User: Which surface does this 89-residue minibinder cover on its target, a tetrapod B30.2/SPRY domain-containing protein?

Target: MLLTDSVTLSPVNVTLDPATAQSNLILSEDRKSVRHGDKRQELADNPGRFEPYVIVLGAEEFTGGRHYWEVEVGKKPEWTLGVCRESVRRKGSISVTSENGYFVVCLRDGEKYWARTSPLTPLPVRVRPSRVGIFLDYEAGEISFYNVTDRSHLFTFTDTFSEMLRPYFSPCLNEGGKNADPLIICPVPEKA

Starting binder: MKKYKVTKIYIEEYEDRVVAEFWLEDEEGNEYALLVSGPKTVEGYYQIIKELVDEFGYVTFESEEILKKLGVEDFKEYGAKKFSLEKLQ

Folding the sequences together gives this model.
Amino acid sequence: MLLTDSVTLSPVNVTLDPATAQSNLILSEDRKSVRHGDKRQELADNPGRFEPYVIVLGAEEFTGGRHYWEVEVGKKPEWTLGVCRESVRRKGSISVTSENGYFVVCLRDGEKYWARTSPLTPLPVRVRPSRVGIFLDYEAGEISFYNVTDRSHLFTFTDTFSEMLRPYFSPCLNEGGKNADPLIICPVPEKA
Amino acid sequence: MKKYKVTKIYIEEYEDRVVAEFWLEDEEGNEYALLVSGPKTVEGYYQIIKELVDEFGYVTFESEEILKKLGVEDFKEYGAKKFSLEKLQ
């Protein structure tokens, strides 16, 4: 259990980077929440903007150290969260897997959880998370995921990191409103 | 040649585009996913399927519901193209 006192967490105040956000994504004014909207916004076609895939990155750029943040997923039936390399493709066809620099966990069909290895790794989640914790230990080459709701470990990616990593968020398509709730980055706890 | 079966698709159309996530199984039960997009046209749906076949080689579809979401009627305009998907490489 890495959510206990024995983990030397370095809480980080993650915010969303609107320059990376796919043009249908609606970010809150404080850059702490993202949802998928039905209308495409008229935004600059930045080279770093994902298009058309409903992805946004955190503004934080990790090149070392240990970092921890939490994301409220609530009751959303679909989402994808984690960390990716700065160099990942933003346009065109994408295989979202750790082989291609995406270290992410996803929920599909309201109940099926996967770590995006190649091939995909199914996760035996017993208690539905409403909040997911993400821990990066850059030097150890580890990105760990936790169900904050029941304090359980979900998955750990192991790799050798040599380039900048960024937080990754996809609320997934809203599917006619069925998946319209936002992903919300949780405030940094002031004390344990 | 390794074979993959599309077991599920998540798809949405925007004003000018279609975006899809294909979920696939190989014969050993390993699972994969690919995120693709194209114009919201018959040619765009063909492009999406071509990109899927380019990535995985030999692809089949588990159910008629998946084919319906991909516009099976539009494939019939191309004749017996279902079997040519294995040849889009």
């Amino acid at each position: 259990m890495l959510l206990t006192d024995s983990v030397t967490l370095s809480p980080v105040n993650v915010t969303l980077d609107p320059a990376t956000a796919q043009s249908n994504l609606i970010l809150s004014e404080d850059r702490k929440s993202v949802r998928h909207g039905d209308k495409r916004q008229e935004l600059a076609d930045n080279p770093g903007r994902f298009e058309p895939y409903v992805i946004v990155l955190g503004a934080e750029e990790f090149t070392g150290g240990r970092h921890y943040w939490e994301v409220e997923v609530g009751k959303k039936p679909e989402w994808t969260l984690g960390v990716c390399r700065e160099s990942v493709r933003r346009k065109g066809s994408i295989s979202v897997t750790s082989e291609n620099g995406y270290f992410v966990v996803c929920l599909r069909d309201g109940e099926k959880y996967w770590a995006r290895t190649s091939p995909l790794t199914p996760l035996p989640v017993r208690v539905r998370p409403s909040r997911v914790g993400i821990f990066l230990d850059y030097e150890a080459g580890e990105i760990s995921f936790y169900n904050v709701t029941d304090r359980s470990h979900l998955f750990t990616f192991t790799d050798t990191f040599s380039e900048m990593l960024r937080p990754y968020f996809s609320p997934c398509l809203n599917e006619g409103g069925k998946n319209a709730d936002p992903l919300i980055i949780c405030p940094v706890p002031e004390k344990a | 040649m390794k074979k993959y079966k599309v077991t599920k698709i998540y798809i949405e159309e925007y004003e000018d585009r279609v975006v899809a996530e294909f979920w696939l199984e190989d014969e050993e039960g390993n699972e994969y996913a690919l995120l693709v997009s194209g114009p919201k046209t018959v040619e765009g749906y063909y492009q999406i399927i071509k990109e899927l076949v380019d990535e995985f080689g030999y692809v089949t579809f588990e159910s008629e519901e998946i084919l319906k979401k991909l516009g099976v009627e539009d494939f019939k305009e191309y004749g017996a193209k279902k079997f040519s998907l294995e040849k889009l490489q």

Model: Three binder strands lie across target loops bearing P52, Y53, I94, R116 and L120, and across the target's strand residues R108 and W114. All structures and binding effects here are predictions, so experiments might show otherwise.

User: Binder E21 forms salt bridges with target R108 and R116, and binder S37 rests on target P52 and Y53. What is the verdict on E21Q with S37G: tighter, looser or the same?

Model: Predicted binding is far looser, with no reliable placement of the binder. Losing the charge that pairs with both arginines is a plausible cause, though glycine may also loosen strand 3.

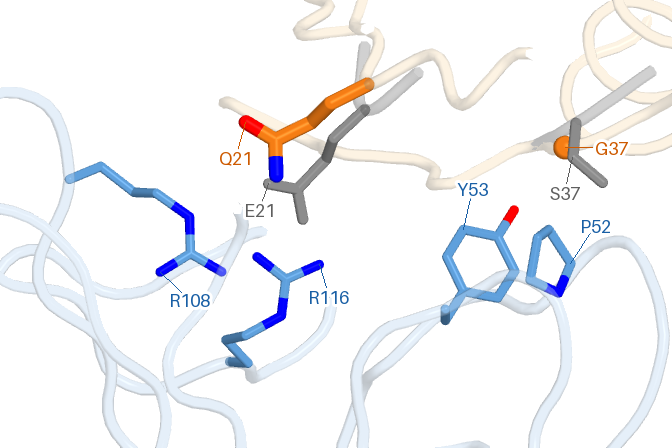
S37G and E21Q, with old side chains gray, new ones orange, and target P52, Y53, R108 and R116 blue. Here and below, any dashes link polar atoms that lie close in one sampled model; a bond that most other predictions lack is treated as absent in the text.

User: Binder loop residue Y14 touches target N24 and hydrogen-bonds to H36, while binder A33 grazes target R116. Y14M with A33Q would impair recognition. True?

Model: True, in the prediction. Q33 gains a hydrogen bond to target R116, but binder E21 loses its bridge there, and M14 makes only faint contact. Glutamine may be competing for the arginine.

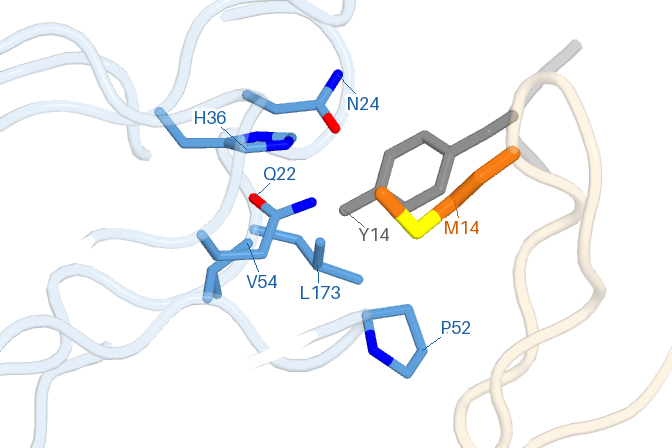
Y14M near target Q22, N24, H36 and P52.

User: Binder E12 touches target L173, E31 meets target W114 and L120, and L35 lies against target Y53 and I94. Does a design with E12Y, E31R and L35A outperform the baseline, our best so far?

Model: No, it is predicted to underperform. All three keep those partners, though position 35 loses its backbone hydrogen bond to target Y53. Alanine may fill that hydrophobic spot poorly, but its effect is not isolated.

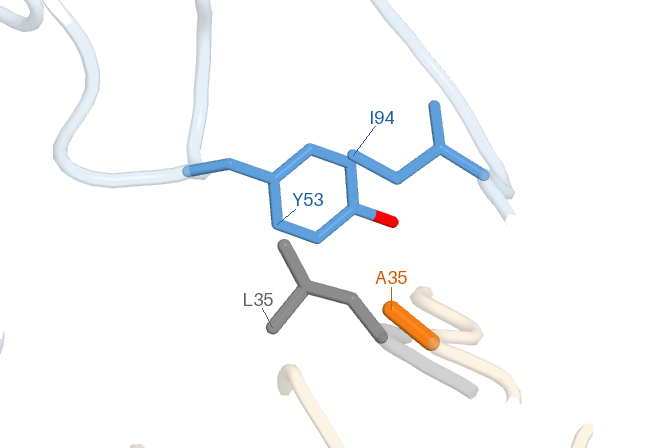
L35A beside target Y53 and I94.

User: Binder W23, on strand 2, spans target C106, R108, W114 and L120, and S37 sits on target P52 and Y53. Do W23V and S37M make a stronger or weaker binder?

Model: A weaker one, as modelled. V23 reaches only target W114, and M37 meets target P52 and G92. Valine is probably too small to replace the broad indole ring.

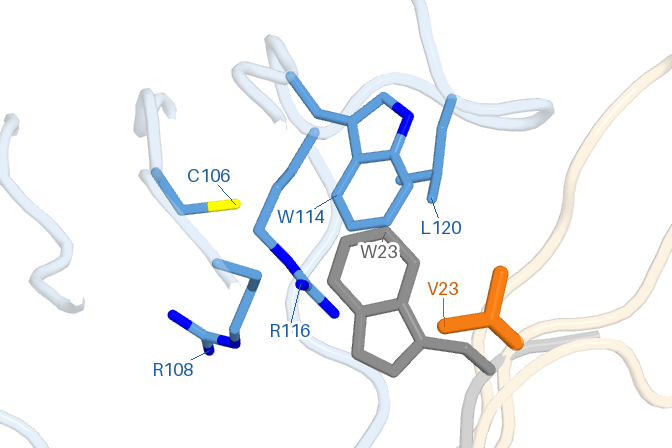
W23V with target C106, R108, W114 and L120.

User: Binder R17 leans on target P52, and E31 on target W114 and L120. How do R17E and E31M affect binding?

Model: It is predicted to tighten, and this design becomes the baseline. E17 forms a salt bridge with target R40, while M31 keeps both partners and the backbone hydrogen bond to target L120. Matching the arginine's charge could help, as could a nonpolar side chain on a nonpolar patch.

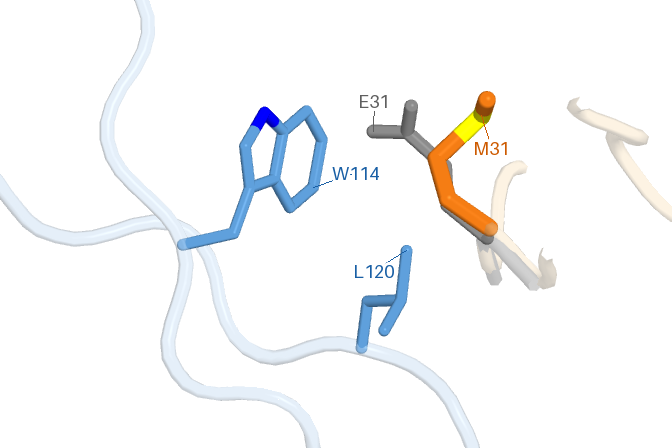
E31M against target W114 and L120.

User: Binder Y14 now only brushes target N24, H36 and nearby residues, and binder E51, in helix 1, hydrogen-bonds to target S93. Y14F with E51A would impair recognition. True?

Model: Not true; predicted recognition stays steady, and the baseline stands. F14 settles against target L173, and A51 has no lasting contact. The hydroxyl and the S93 bond look dispensable, unless the edits offset each other.

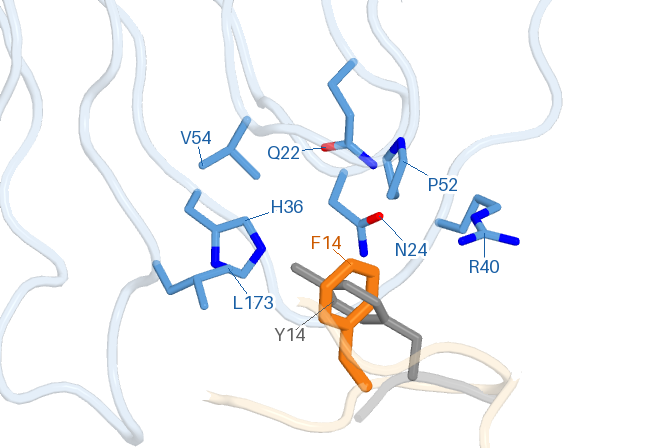
Y14F among target N24, H36, R40 and L173.

User: Binder D16 pairs with target R40, and E21 with target R108 and R116. Does D16N with E21V beat the baseline?

Model: No, computed binding is far worse, and the bound arrangement is uncertain. Both edits remove a negative charge, presumably leaving target arginines without partners.

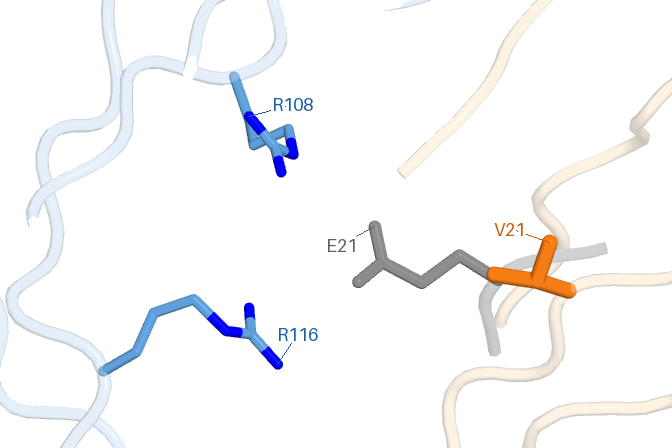
E21V with target R108 and R116.

User: Binder Y10 touches target R108 and hydrogen-bonds to D109, W23 covers target R108, W114 and L120, and Y32 meets target P119. Stronger or weaker with Y10D, W23Q and Y32G?

Model: Much weaker in the prediction, which yields no trustworthy complex. Removing three aromatic rings probably strips away much of the packing, and D10 may repel target D109.

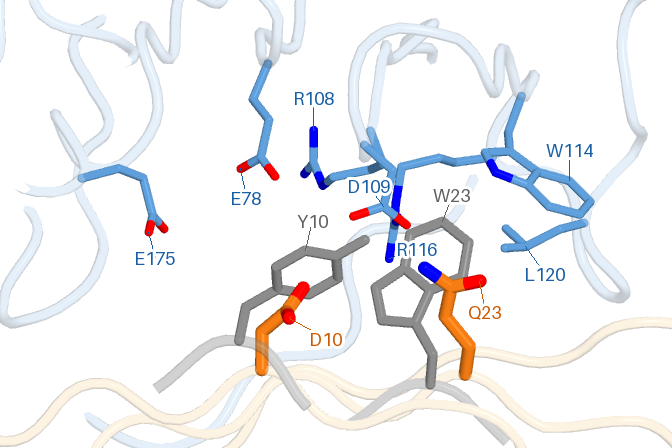
W23Q and Y10D near target R108, D109, W114 and L120.

User: Binder Y10 bonds to target D109, and E17 bridges to target R40. What is the verdict on Y10F with E17Y?

Model: Looser binding is expected. F10 touches target R108 and D109 without the hydrogen bond. Y17 hydrogen-bonds to target Q22 and N24 and lies against R40 and P52, but these gains apparently fail to repay the lost bond and salt bridge.

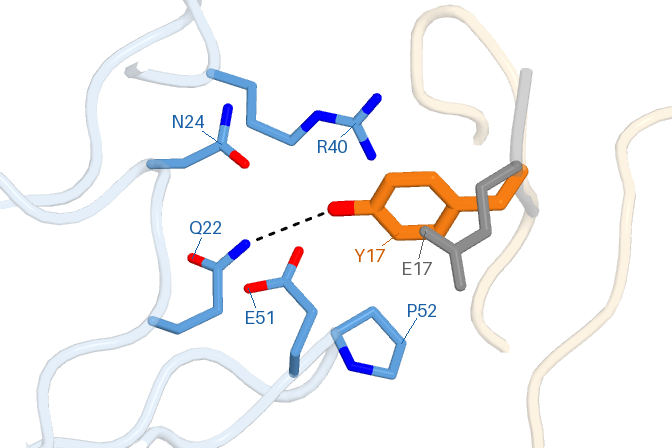
E17Y among target Q22, N24, R40 and P52.

User: Binder V36, on strand 3, touches target S93, while I48, in helix 1, has no regular target partner. V36S with I48M would impair recognition. True?

Model: Not true; predicted recognition improves, and both edits enter the baseline. S36 only skims target Y53, and M48 stays off the interface, so the contacts leave the gain unexplained.

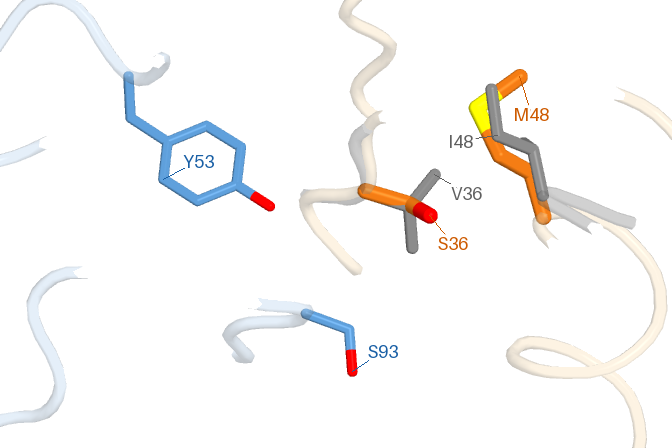
V36S and I48M with target Y53 and S93.

User: Binder E12 touches target L173, binder E51 grazes target S93, and I66, in helix 2, lacks a stable contact. Does a design with E12H, E51D and I66T outperform the baseline?

Model: Yes, it is predicted to, and all three carry forward. H12 keeps target L173, D51 sits more firmly on target S93, and T66 remains uninvolved. Removing an acid that initially lies near target D38 may help, but no single edit can take the credit.

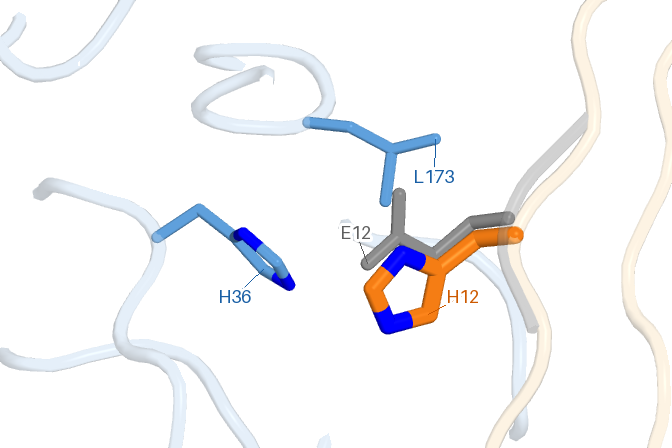
E12H beside target H36 and L173.

User: Binder M31 rests on target W114 and L120, and E65, in helix 2, is off the interface. Stronger or weaker with M31Y and E65K?

Model: Neither; modelled binding is equivalent, so the baseline stays. Y31 keeps the same packing and backbone bond, and K65 finds no partner. The patch seems to accept either bulky side chain.

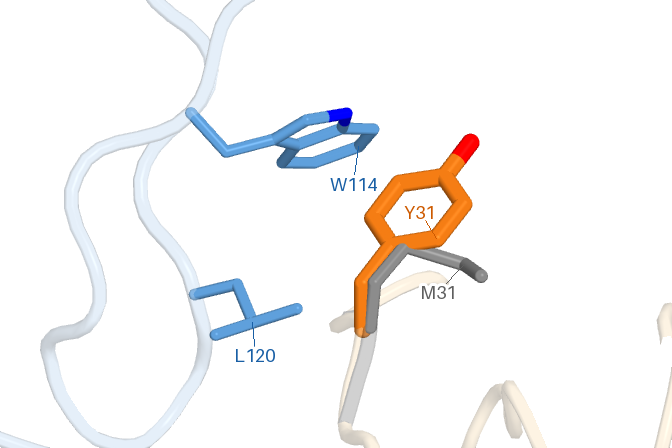
M31Y against target W114 and L120.

User: What about M31Y, at that same patch, together with T7I, at a strand 1 position with no lasting target contact?

Model: Predicted binding is about the same, and neither edit is kept. I7 adds no contact and Y31 again preserves methionine's, supporting the idea that the two are interchangeable here.

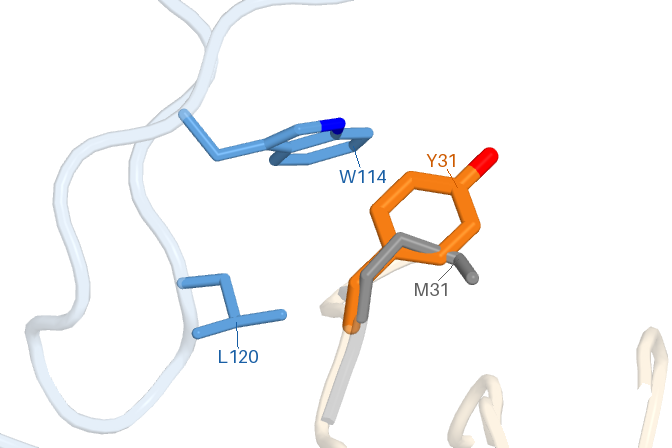
M31Y with target W114 and L120.

User: Binder Y10 engages target R108 and D109, whereas binder T7 and Y58 are off the interface. T7I, Y10K and Y58E would impair recognition. True?

Model: True, and the predicted loss is large. The binder shifts, none of the new residues holds a contact, and binder S36 loses a backbone bond to target Y53. Since T7I appears tolerated, the missing Y10 ring is a likely cause, though Y58E could disturb the fold.

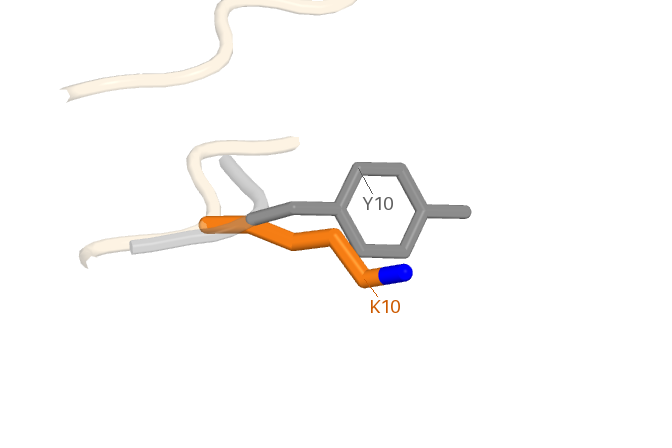
Y10K, with the old binder laid onto the new pose.

User: On strand 3, binder A33 lightly touches target S95, R116 and L120, and L34 lies along target S93, I94 and S95. Does A33V with L34Y outperform the baseline?

Model: No, it falls far short in predicted binding. V33 gains a backbone bond to target S95 and presses on L120, but Y34 keeps only target S93, and binder S36 trades its bond to target Y53 for one to S93. The added bulk may push the strand out of place.

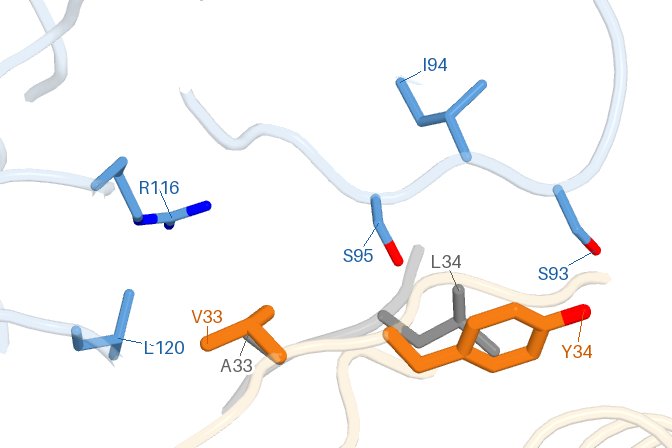
L34Y and A33V near target S93, I94, S95 and L120.

User: Binder E21 bridges target R108 and R116, N30 touches target P119, and E55 brushes target S95. Stronger or weaker with E21R, N30Q and E55Y?

Model: Far weaker by prediction, with no dependable binding position. An arginine facing two target arginines probably turns attraction into repulsion.

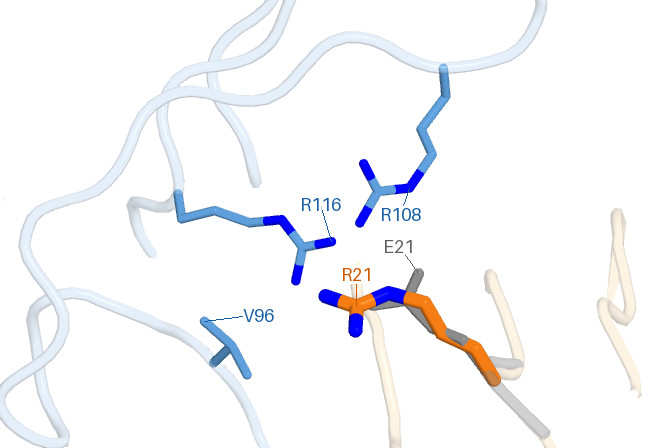
E21R, laid onto the earlier design's pose, with target V96, R108 and R116.

User: Binder E17 pairs with target R40, and E21 with target R108 and R116. Tighter, looser or the same with E17L and E21I?

Model: Far looser, as computed, and no convincing complex emerges. Hydrophobic side chains cannot form those salt bridges, which likely explains the loss.

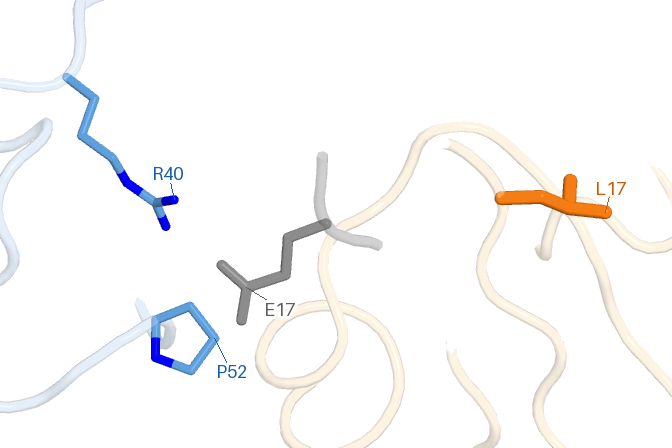
E17L, laid onto the earlier design's pose, with target R40 and P52.

User: Binder I11, on strand 1, has no persistent target contact, and N30 touches target P119. I11N with N30S would impair recognition. True?

Model: Not true; predicted recognition holds steady, and the baseline is unchanged. S30 still reaches target P119, suggesting that a small side chain suffices, and N11 stays uninvolved.

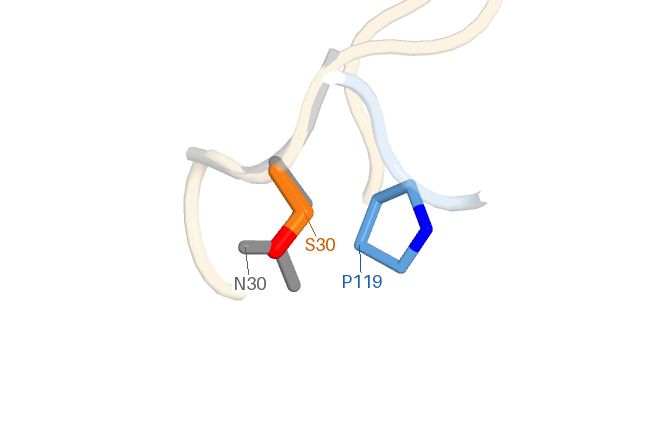
N30S beside target P119.

User: Which design is best overall?

Model: The one carrying R17E, E31M, V36S, I48M, E12H, E51D and I66T, which is predicted to bind far better than the start.

Final binder: MKKYKVTKIYIHEYEDEVVAEFWLEDEEGNMYALLSSGPKTVEGYYQMIKDLVDEFGYVTFESEETLKKLGVEDFKEYGAKKFSLEKLQ

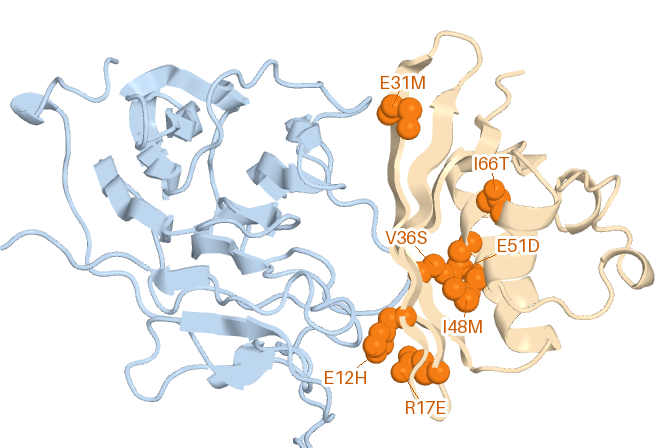
The final complex, with the target pale blue, the binder pale orange and side chains that differ from the start as orange spheres.

User: What does this target want from a binder?

Model: The predictions favor acids facing its arginines: binder E21 at target R108 and R116, and binder E17 at target R40. Every design replacing E21 fares far worse, though each also carries other edits.

They also favor aromatic rings beside that charged center, with binder Y10 bonding to target D109 and binder W23 covering target R108, W114 and L120. On strand 3, methionine or tyrosine suits position 31 and leucine suits 34 and 35, while the backbone pairs with target L120 and I94. Binder positions 14 and 30 appear to tolerate conservative edits.

They argue against neutral or positive residues at binder position 21, charged ones at 10, smaller ones at 23 or 35, and enlarging 33 and 34 together.